# Nanobody mutations against a bacterial TNase-like domain-containing protein

Target sequence: MARKETVKKIVDGDTIETSVRKRPIRIEGIDTPEKGKPGYSEAKQALGKLLKGEKVTVTPVATDQYGRTVAKVKLGNALVNNLMKKHQKK

Starting nanobody, numbered sequentially along the chain: QVQLQESGGGLVQAGGSLRLSCAASGNISSLKTIGWYRQAPGKEREFVAGIVVDFLDYADSVKGRFTISRDNAKNTVYLQMNSLKPEDTAVYYCAARYPRIEPPYWGQGTQVTVSS

Backbone model:
Amino acid sequence: MARKETVKKIVDGDTIETSVRKRPIRIEGIDTPEKGKPGYSEAKQALGKLLKGEKVTVTPVATDQYGRTVAKVKLGNALVNNLMKKHQKK
Amino acid sequence: QVQLQESGGGLVQAGGSLRLSCAASGNISSLKTIGWYRQAPGKEREFVAGIVVDFLDYADSVKGRFTISRDNAKNTVYLQMNSLKPEDTAVYYCAARYPRIEPPYWGQGTQVTVSS
């Protein structure tokens, strides 16, 4: 049985904090605009609509240069990066 | 709590089409997810297609053949099934979830039978 984690904070359009981990999770396969760039607020809001307060399955795949867990994140059956693809940087 | 009623199932020849409907007793725009699962004899229930907030998701086995849509005014979700195959034979269930609430609510199901 995969253990689910509750999403506590939307850091930006590709980064979340959960109830189980002390450091943010970088969602694998998405790369949304940085703060101050066009599309930032839209991507963050979209991820919030999907995940804020929800229980998600987190599958770690790497650690990035800043110590964040890079992970596949699923909401039910849906892989979140597939749902967020229209908010990718161009 | 939402109540779900499926309709539109039936017998169809391979290559044919059917449109399933799922009528909801409440406002479907307030749901986190609503969509379709199916269960063939001797198999586990599997995801087919769903609407997650404003986002659409499809199982790989039905992409390009099935289309999910909704009509918020009628509180109804549709599954348009084209190019049907015998392996699509199953009981199709509508399922919905409220935000942050588990488990989902299920309809009673509608039978789809695809003959060769």
């Amino acid at each position: 049985m995969a253990r689910k984690e509750t999403v506590k904070k939307i850091v930006d359009g590709d980064t979340i904090e959960t109830s189980v981990r002390k450091r943010p999770i970088r969602i694998e396969g998405i790369d949304t605009p940085e703060k101050g760039k066009p599309g930032y607020s839209e991507a963050k809001q979209a991820l919030g609509k999907l995940l804020k307060g929800e229980k998600v399955t987190v599958t770690p795949v790497a650690t990035d240069q800043y110590g964040r867990t890079v992970a596949k994140v699923k909401l039910g059956n849906a892989l979140v990066n597939n749902l967020m693809k229209k908010h990718q940087k161009k | 709590q939402v109540q779900l009623q499926e309709s539109g199932g039936g017998l169809v020849q391979a290559g044919g089409s059917l449109r399933l409907s799922c009528a909801a007793s409440g406002n479907i725009s307030s749901l986190k997810t609503i969509g379709w699962y199916r269960q063939a004899p001797g198999k586990e229930r599997e995801f087919v297609a769903g609407i997650v907030v404003d986002f659409l998701d499809y199982a790989d086995s039905v992409k390009g053949r099935f289309t999910i849509s909704r009509d918020n005014a009628k509180n109804t979700v549709y599954l348009q099934m084209n190019s049907l195959k015998p392996e699509d034979t199953a009981v199709y269930y509508c399922a919905a979830r409220y935000p942050r609430i588990e488990p989902p609510y299920w309809g009673q199901g509608t039978q789809v039978t695809v003959s060769s």

All structures and binding effects described here are inferred by computation rather than observed.

## V52D and R97G

In silico, V52D with R97G should lower affinity for the target. In the starting nanobody, Val52 of CDR2 rests against the target's Leu50 and Leu83, while Arg97 of CDR3 forms a salt bridge with the target's Glu54. The mutant has no reliable pose. Either a charge beside the leucines or the missing bridge could be responsible.

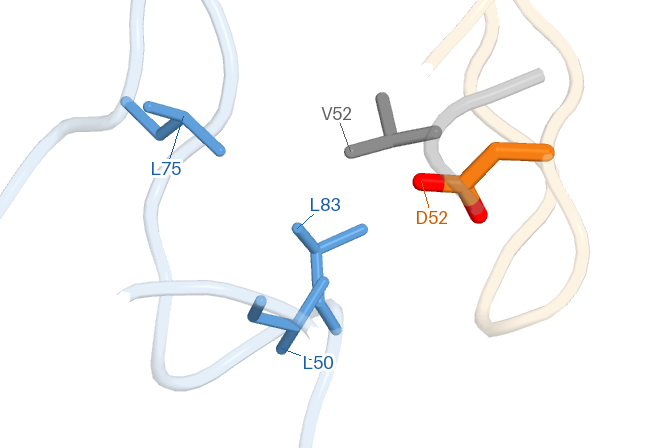
V52D, overlaid on the earlier design's pose, with the old side chain gray, the new one orange and target Leu50, Leu75 and Leu83 blue. Dashes in these pictures mark polar contacts in a single prediction; only those that persist from model to model count as bonds in the text.

## D54H and R97N

In the variant carrying D54H and R97N, predicted recognition of the target is poorer. The binder's Asp54, in CDR2, has no stable contact to lose, whereas asparagine at 97 lacks the reach and charge that pair arginine with target Glu54. No dependable complex emerges, though the two effects cannot be separated.

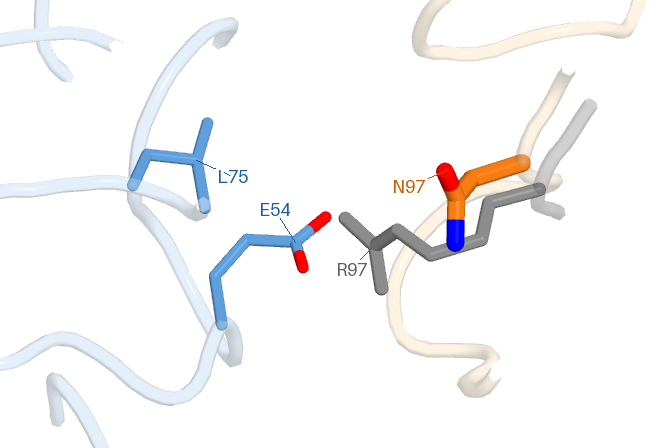
R97N beside target Glu54 and Leu75.

## K32R and E102Q

K32R with E102Q, compared with the current lead, is predicted to reduce affinity. Lys32 in CDR1 hydrogen-bonds to the backbone of target Lys49 and Leu50, lies against Leu50 and Glu54, and forms a salt bridge with the latter. Arginine keeps the charge but may be too bulky here, while glutamine forfeits the bridge from CDR3 Glu102 to target Lys4. The mutant's placement is uncertain.

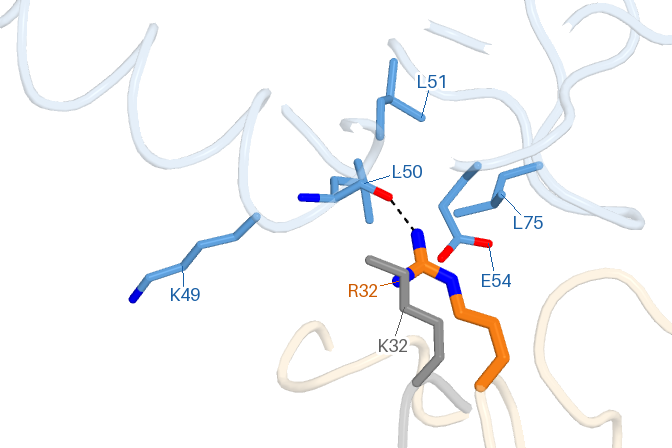
K32R among target Lys49, Leu50, Leu51, Glu54 and Leu75.

## K32A

With K32A in place, modelled binding is weaker than for the current lead. A methyl group can neither donate lysine's hydrogen bonds nor pair with target Glu54. This mutation alone leaves no convincing pose, suggesting that position 32 anchors the nanobody.

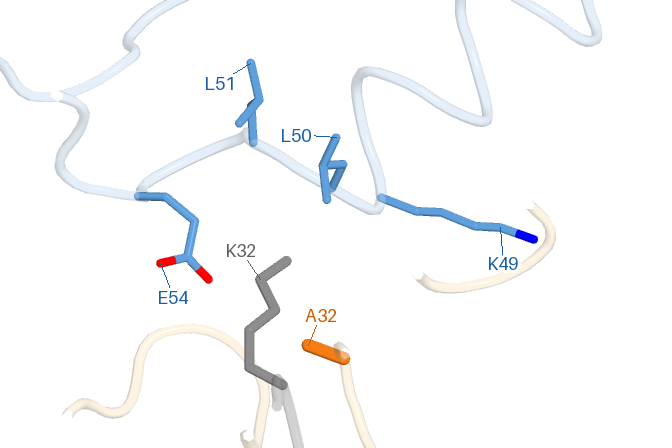
K32A with target Lys49, Leu50, Leu51 and Glu54.

## D54E, D57E and R97H

Together, D54E, D57E and R97H probably impair binding, according to the predictions. The first two lengthen CDR2 acids that contribute little: Asp54 has no lasting partner, and Asp57 only grazes target Asn77 and Ala78. Histidine, short and mostly neutral, is a doubtful substitute for arginine opposite target Glu54, but the unresolved pose cannot be traced to one mutation.

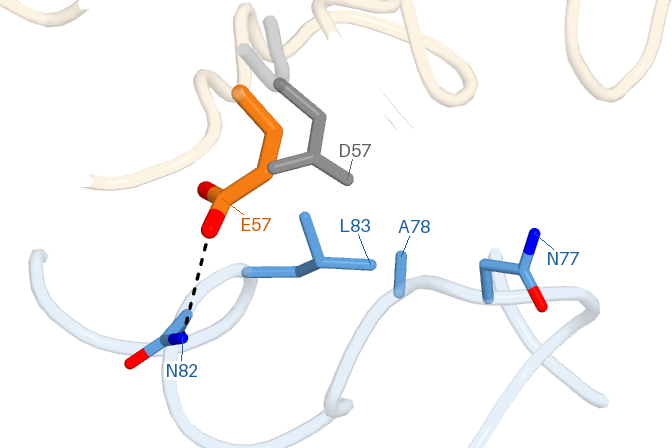
D57E near target Asn77, Ala78, Asn82 and Leu83.

## V52A

There is reason to expect that V52A makes binding weaker. Alanine remains nonpolar but lacks the two methyl groups with which valine meets target Leu50 and Leu83. The complex is no longer modelled with confidence, implying that this hydrophobic patch needs enough side chain to cover it.

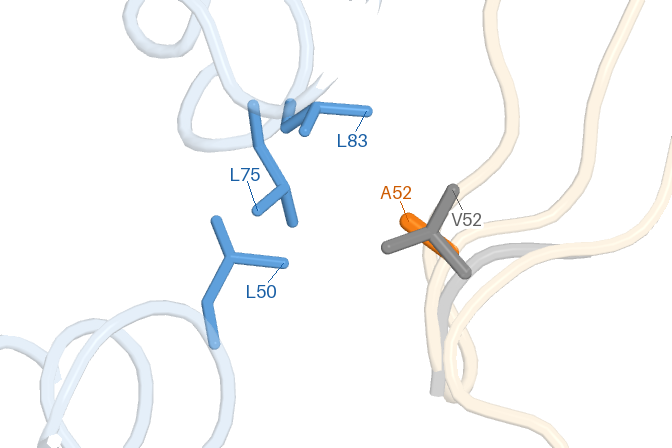
V52A facing target Leu50, Leu75 and Leu83.

## L31F and F55Y

In silico, L31F with F55Y should raise affinity, and this mutant becomes the current lead. Position 31, in CDR1, makes no persistent contact as either residue. In CDR2, Tyr55 keeps phenylalanine's packing against target Leu50 and Leu83, extends it to Lys86 and gains a hydrogen bond to His87. The added hydroxyl is a plausible explanation, although an indirect contribution from Phe31 cannot be excluded.

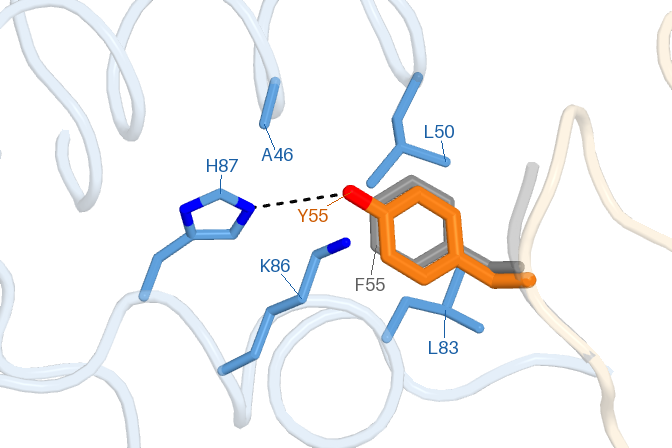
F55Y with target Ala46, Leu50, Leu83, Lys86 and His87.

## V52I and R97Y

In the variant combining V52I and R97Y, computed recognition of the target is much poorer. Isoleucine modestly enlarges Val52, which now rests on target Leu83, and tyrosine replaces the cation facing target Glu54 with a neutral ring. Losing the salt bridge may explain the absence of a credible pose, but isoleucine is not tested alone.

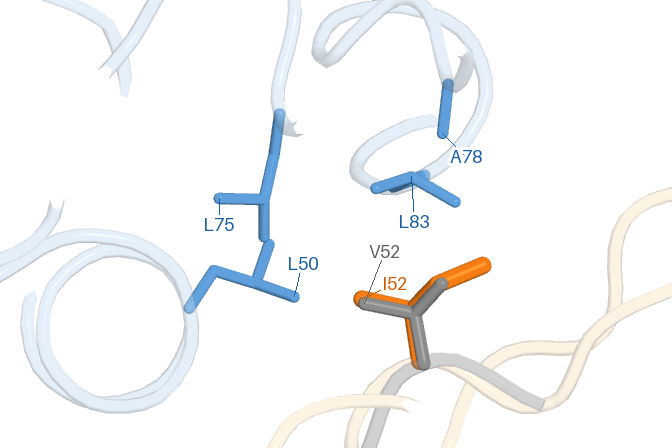
V52I among target Leu50, Leu75, Ala78 and Leu83.

## R97I

R97I, compared with the current lead, is predicted to reduce affinity sharply. Isoleucine offers nothing to the carboxylate of target Glu54, and no reliable binding mode remains. This single mutation isolates the importance of Arg97, whose loss may also suffice to explain the earlier mutants lacking it.

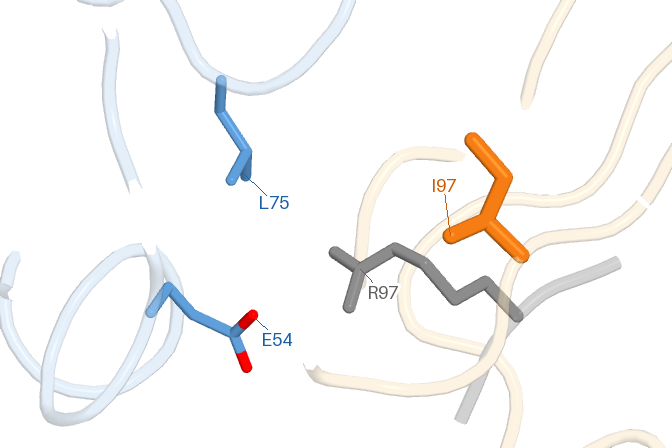
R97I beside target Glu54 and Leu75.

## Y55F, R97N and P99A

With Y55F, R97N and P99A in place, modelled binding is far weaker than for the current lead. Phe55 cannot hydrogen-bond to target His87, Asn97 cannot form the salt bridge, and Ala99 replaces a rigid CDR3 proline that only brushes target Glu54. The pose becomes indeterminate. Since the starting design docks with Phe55, suspicion falls mainly on the loss of Arg97.

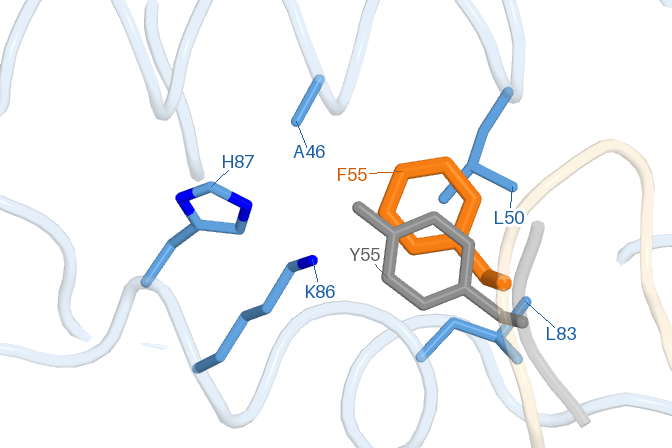
Y55F with target Ala46, Leu50, Leu83, Lys86 and His87.

## K32W

By the predictions, K32W probably impairs binding severely. Tryptophan substitutes a broad, neutral indole for the lysine that reaches target Glu54 and the backbone of Lys49 and Leu50. No trustworthy pose results, perhaps because the ring is too large to bring its donor to that backbone.

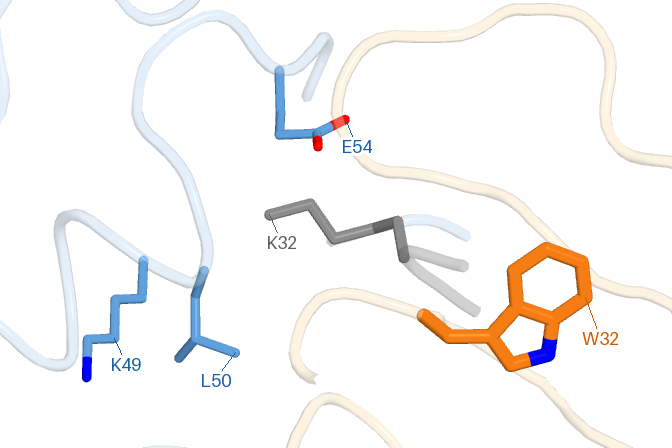
K32W against target Lys49, Leu50 and Glu54.

## K32H, V52L and A59S

There is reason to expect that K32H, V52L and A59S together make binding stronger, and all three are carried forward. His32 gives up the salt bridge and the hydrogen bond to target Lys49, but still bonds to the Leu50 backbone and packs against Glu54 and now Leu75. A compact donor can evidently serve here without lysine's charge.

Leu52 contacts target Leu75 where valine met Leu83, while CDR2 position 59 stays out of steady contact. Elsewhere, the binder's Val53 gains packing on target Lys49, Tyr55 leaves Leu50, and framework Tyr37 loses its hydrogen bond to Asn77. New packing around Leu75 may outweigh these losses, but no single mutation can be credited.

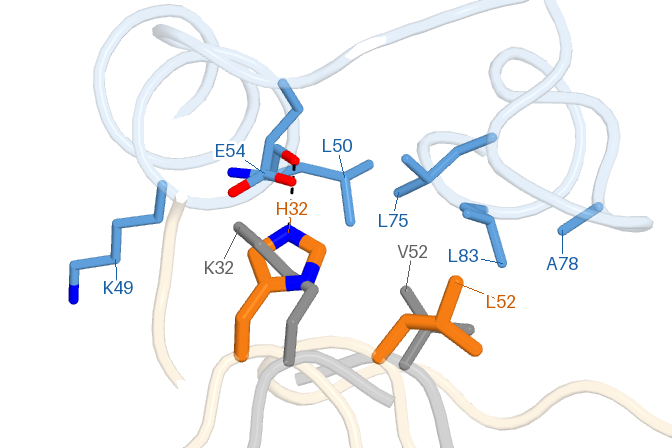
K32H and V52L with target Lys49, Leu50, Glu54, Leu75, Ala78 and Leu83.

## R100S

In silico, R100S should lower affinity. Arg100 in CDR3 lies against target Gly53 and hydrogen-bonds to Glu54 through its own backbone. Serine retains that bond and adds one to the Gly53 backbone, but the packing disappears, as does the contact between binder Tyr55 and target Lys86. The extra hydrogen bond apparently does not repay the lost surface.

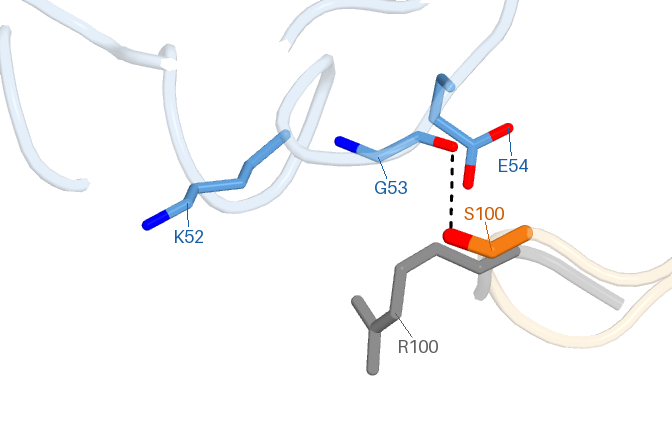
R100S near target Lys52, Gly53 and Glu54.

## H32L, Y55P and I101V

In the variant bearing H32L, Y55P and I101V, predicted recognition is much poorer, with no well-defined complex. Leucine cannot donate histidine's hydrogen bond to target Leu50. Proline constrains CDR2 and removes the tyrosine that engages target Leu83, Lys86 and His87. Ile101 in CDR3 has no consistent contact, making the first two mutations the likelier causes.

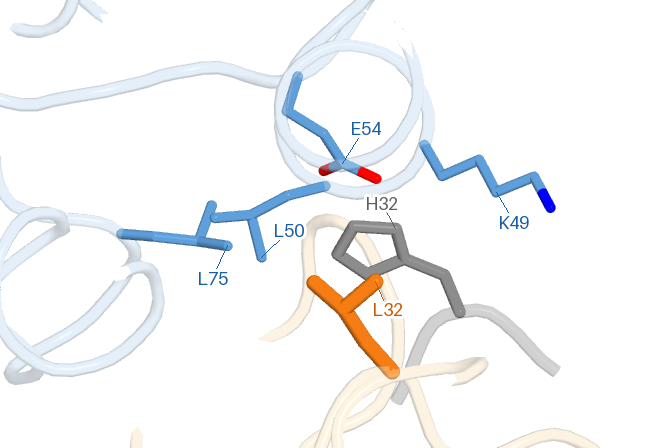
H32L with target Lys49, Leu50, Glu54 and Leu75.

## D57Y

D57Y, compared with the current lead, is predicted to enhance affinity, and it is retained. Asp57 packs against target Ala78 alone, whereas tyrosine spans both Asn77 and Ala78. The binder's Leu52 and Tyr55 also gain contact with target Leu50, although His32 loses Leu75. The broad ring seems to cover this loop better than a short acid and may help seat the rest of CDR2.

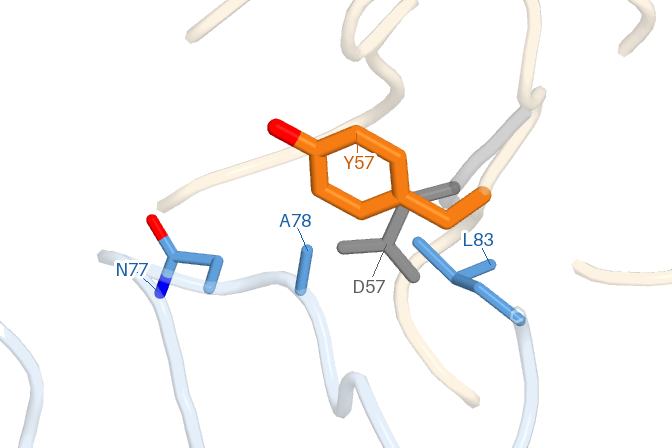
D57Y beside target Asn77, Ala78 and Leu83.

## L52W and Y57T

With L52W and Y57T in place, computed binding is far weaker than for the current lead. Trp52 abandons target Leu50 but contacts Leu75, Asn77, Ala78 and Leu83, and hydrogen-bonds to the Leu75 backbone. Thr57 reaches only Ala78, and His32 regains Leu75. These plentiful contacts do not readily explain so large a decline; crowding by the indole and loss of the tyrosine are both possible.

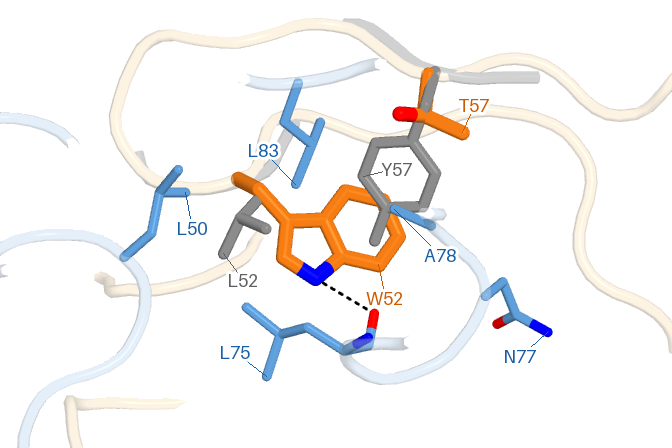
L52W and Y57T with target Leu50, Leu75, Asn77, Ala78 and Leu83.

## H32L and Y57D

H32L with Y57D probably impairs binding greatly, as modelled. Leu32 cannot make the hydrogen bonds that histidine now forms with the backbone of target Lys49 and Leu50, and Asp57 removes the ring covering Asn77 and Ala78. No secure pose survives. The previous lead docks with Asp57 and differs from this mutant only at position 32, so the loss of pose points to H32L.

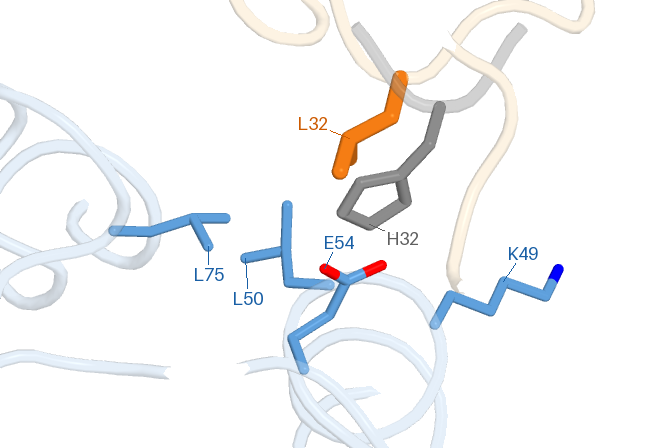
H32L facing target Lys49, Leu50, Glu54 and Leu75.

## The final design and what the target wants

The best design overall carries L31F, K32H, V52L, F55Y, D57Y and A59S. It is predicted to bind far better than the starting nanobody, through a confidently modelled interface.

Final sequence: QVQLQESGGGLVQAGGSLRLSCAASGNISSFHTIGWYRQAPGKEREFVAGILVDYLYYSDSVKGRFTISRDNAKNTVYLQMNSLKPEDTAVYYCAARYPRIEPPYWGQGTQVTVSS

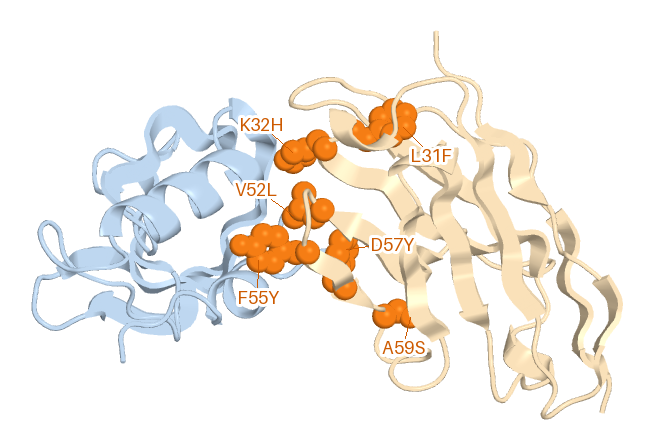
The whole final complex, with the target pale blue, the binder pale orange and side chains that differ from the start as orange spheres.

The predictions favor two polar anchors on the binder. Position 97 calls for arginine opposite target Glu54, as every mutant without it fares worse. Position 32 calls for a suitably sized hydrogen-bond donor, histidine or lysine, directed at the backbone of target Lys49 and Leu50. Arg100 supports these by covering target Gly53.

In CDR2, the models favor a medium-sized aliphatic residue at 52, with leucine reaching target Leu50 and Leu75, and Val53 also resting on Leu50. Tyrosine suits position 55, where it joins packing on target Leu50, Leu83 and Lys86 to a hydrogen bond with His87. It also suits position 57, over target Asn77 and Ala78, with framework Phe47 adding contact to Asn77.

The predictions argue against replacing Arg97, placing alanine, leucine or tryptophan at 32, and shrinking 52 to alanine or 100 to serine. Arginine at 32, aspartate, isoleucine or tryptophan at 52, proline at 55 and threonine at 57 also appear in poorer mutants, but only alongside other mutations, so the case against them is less certain.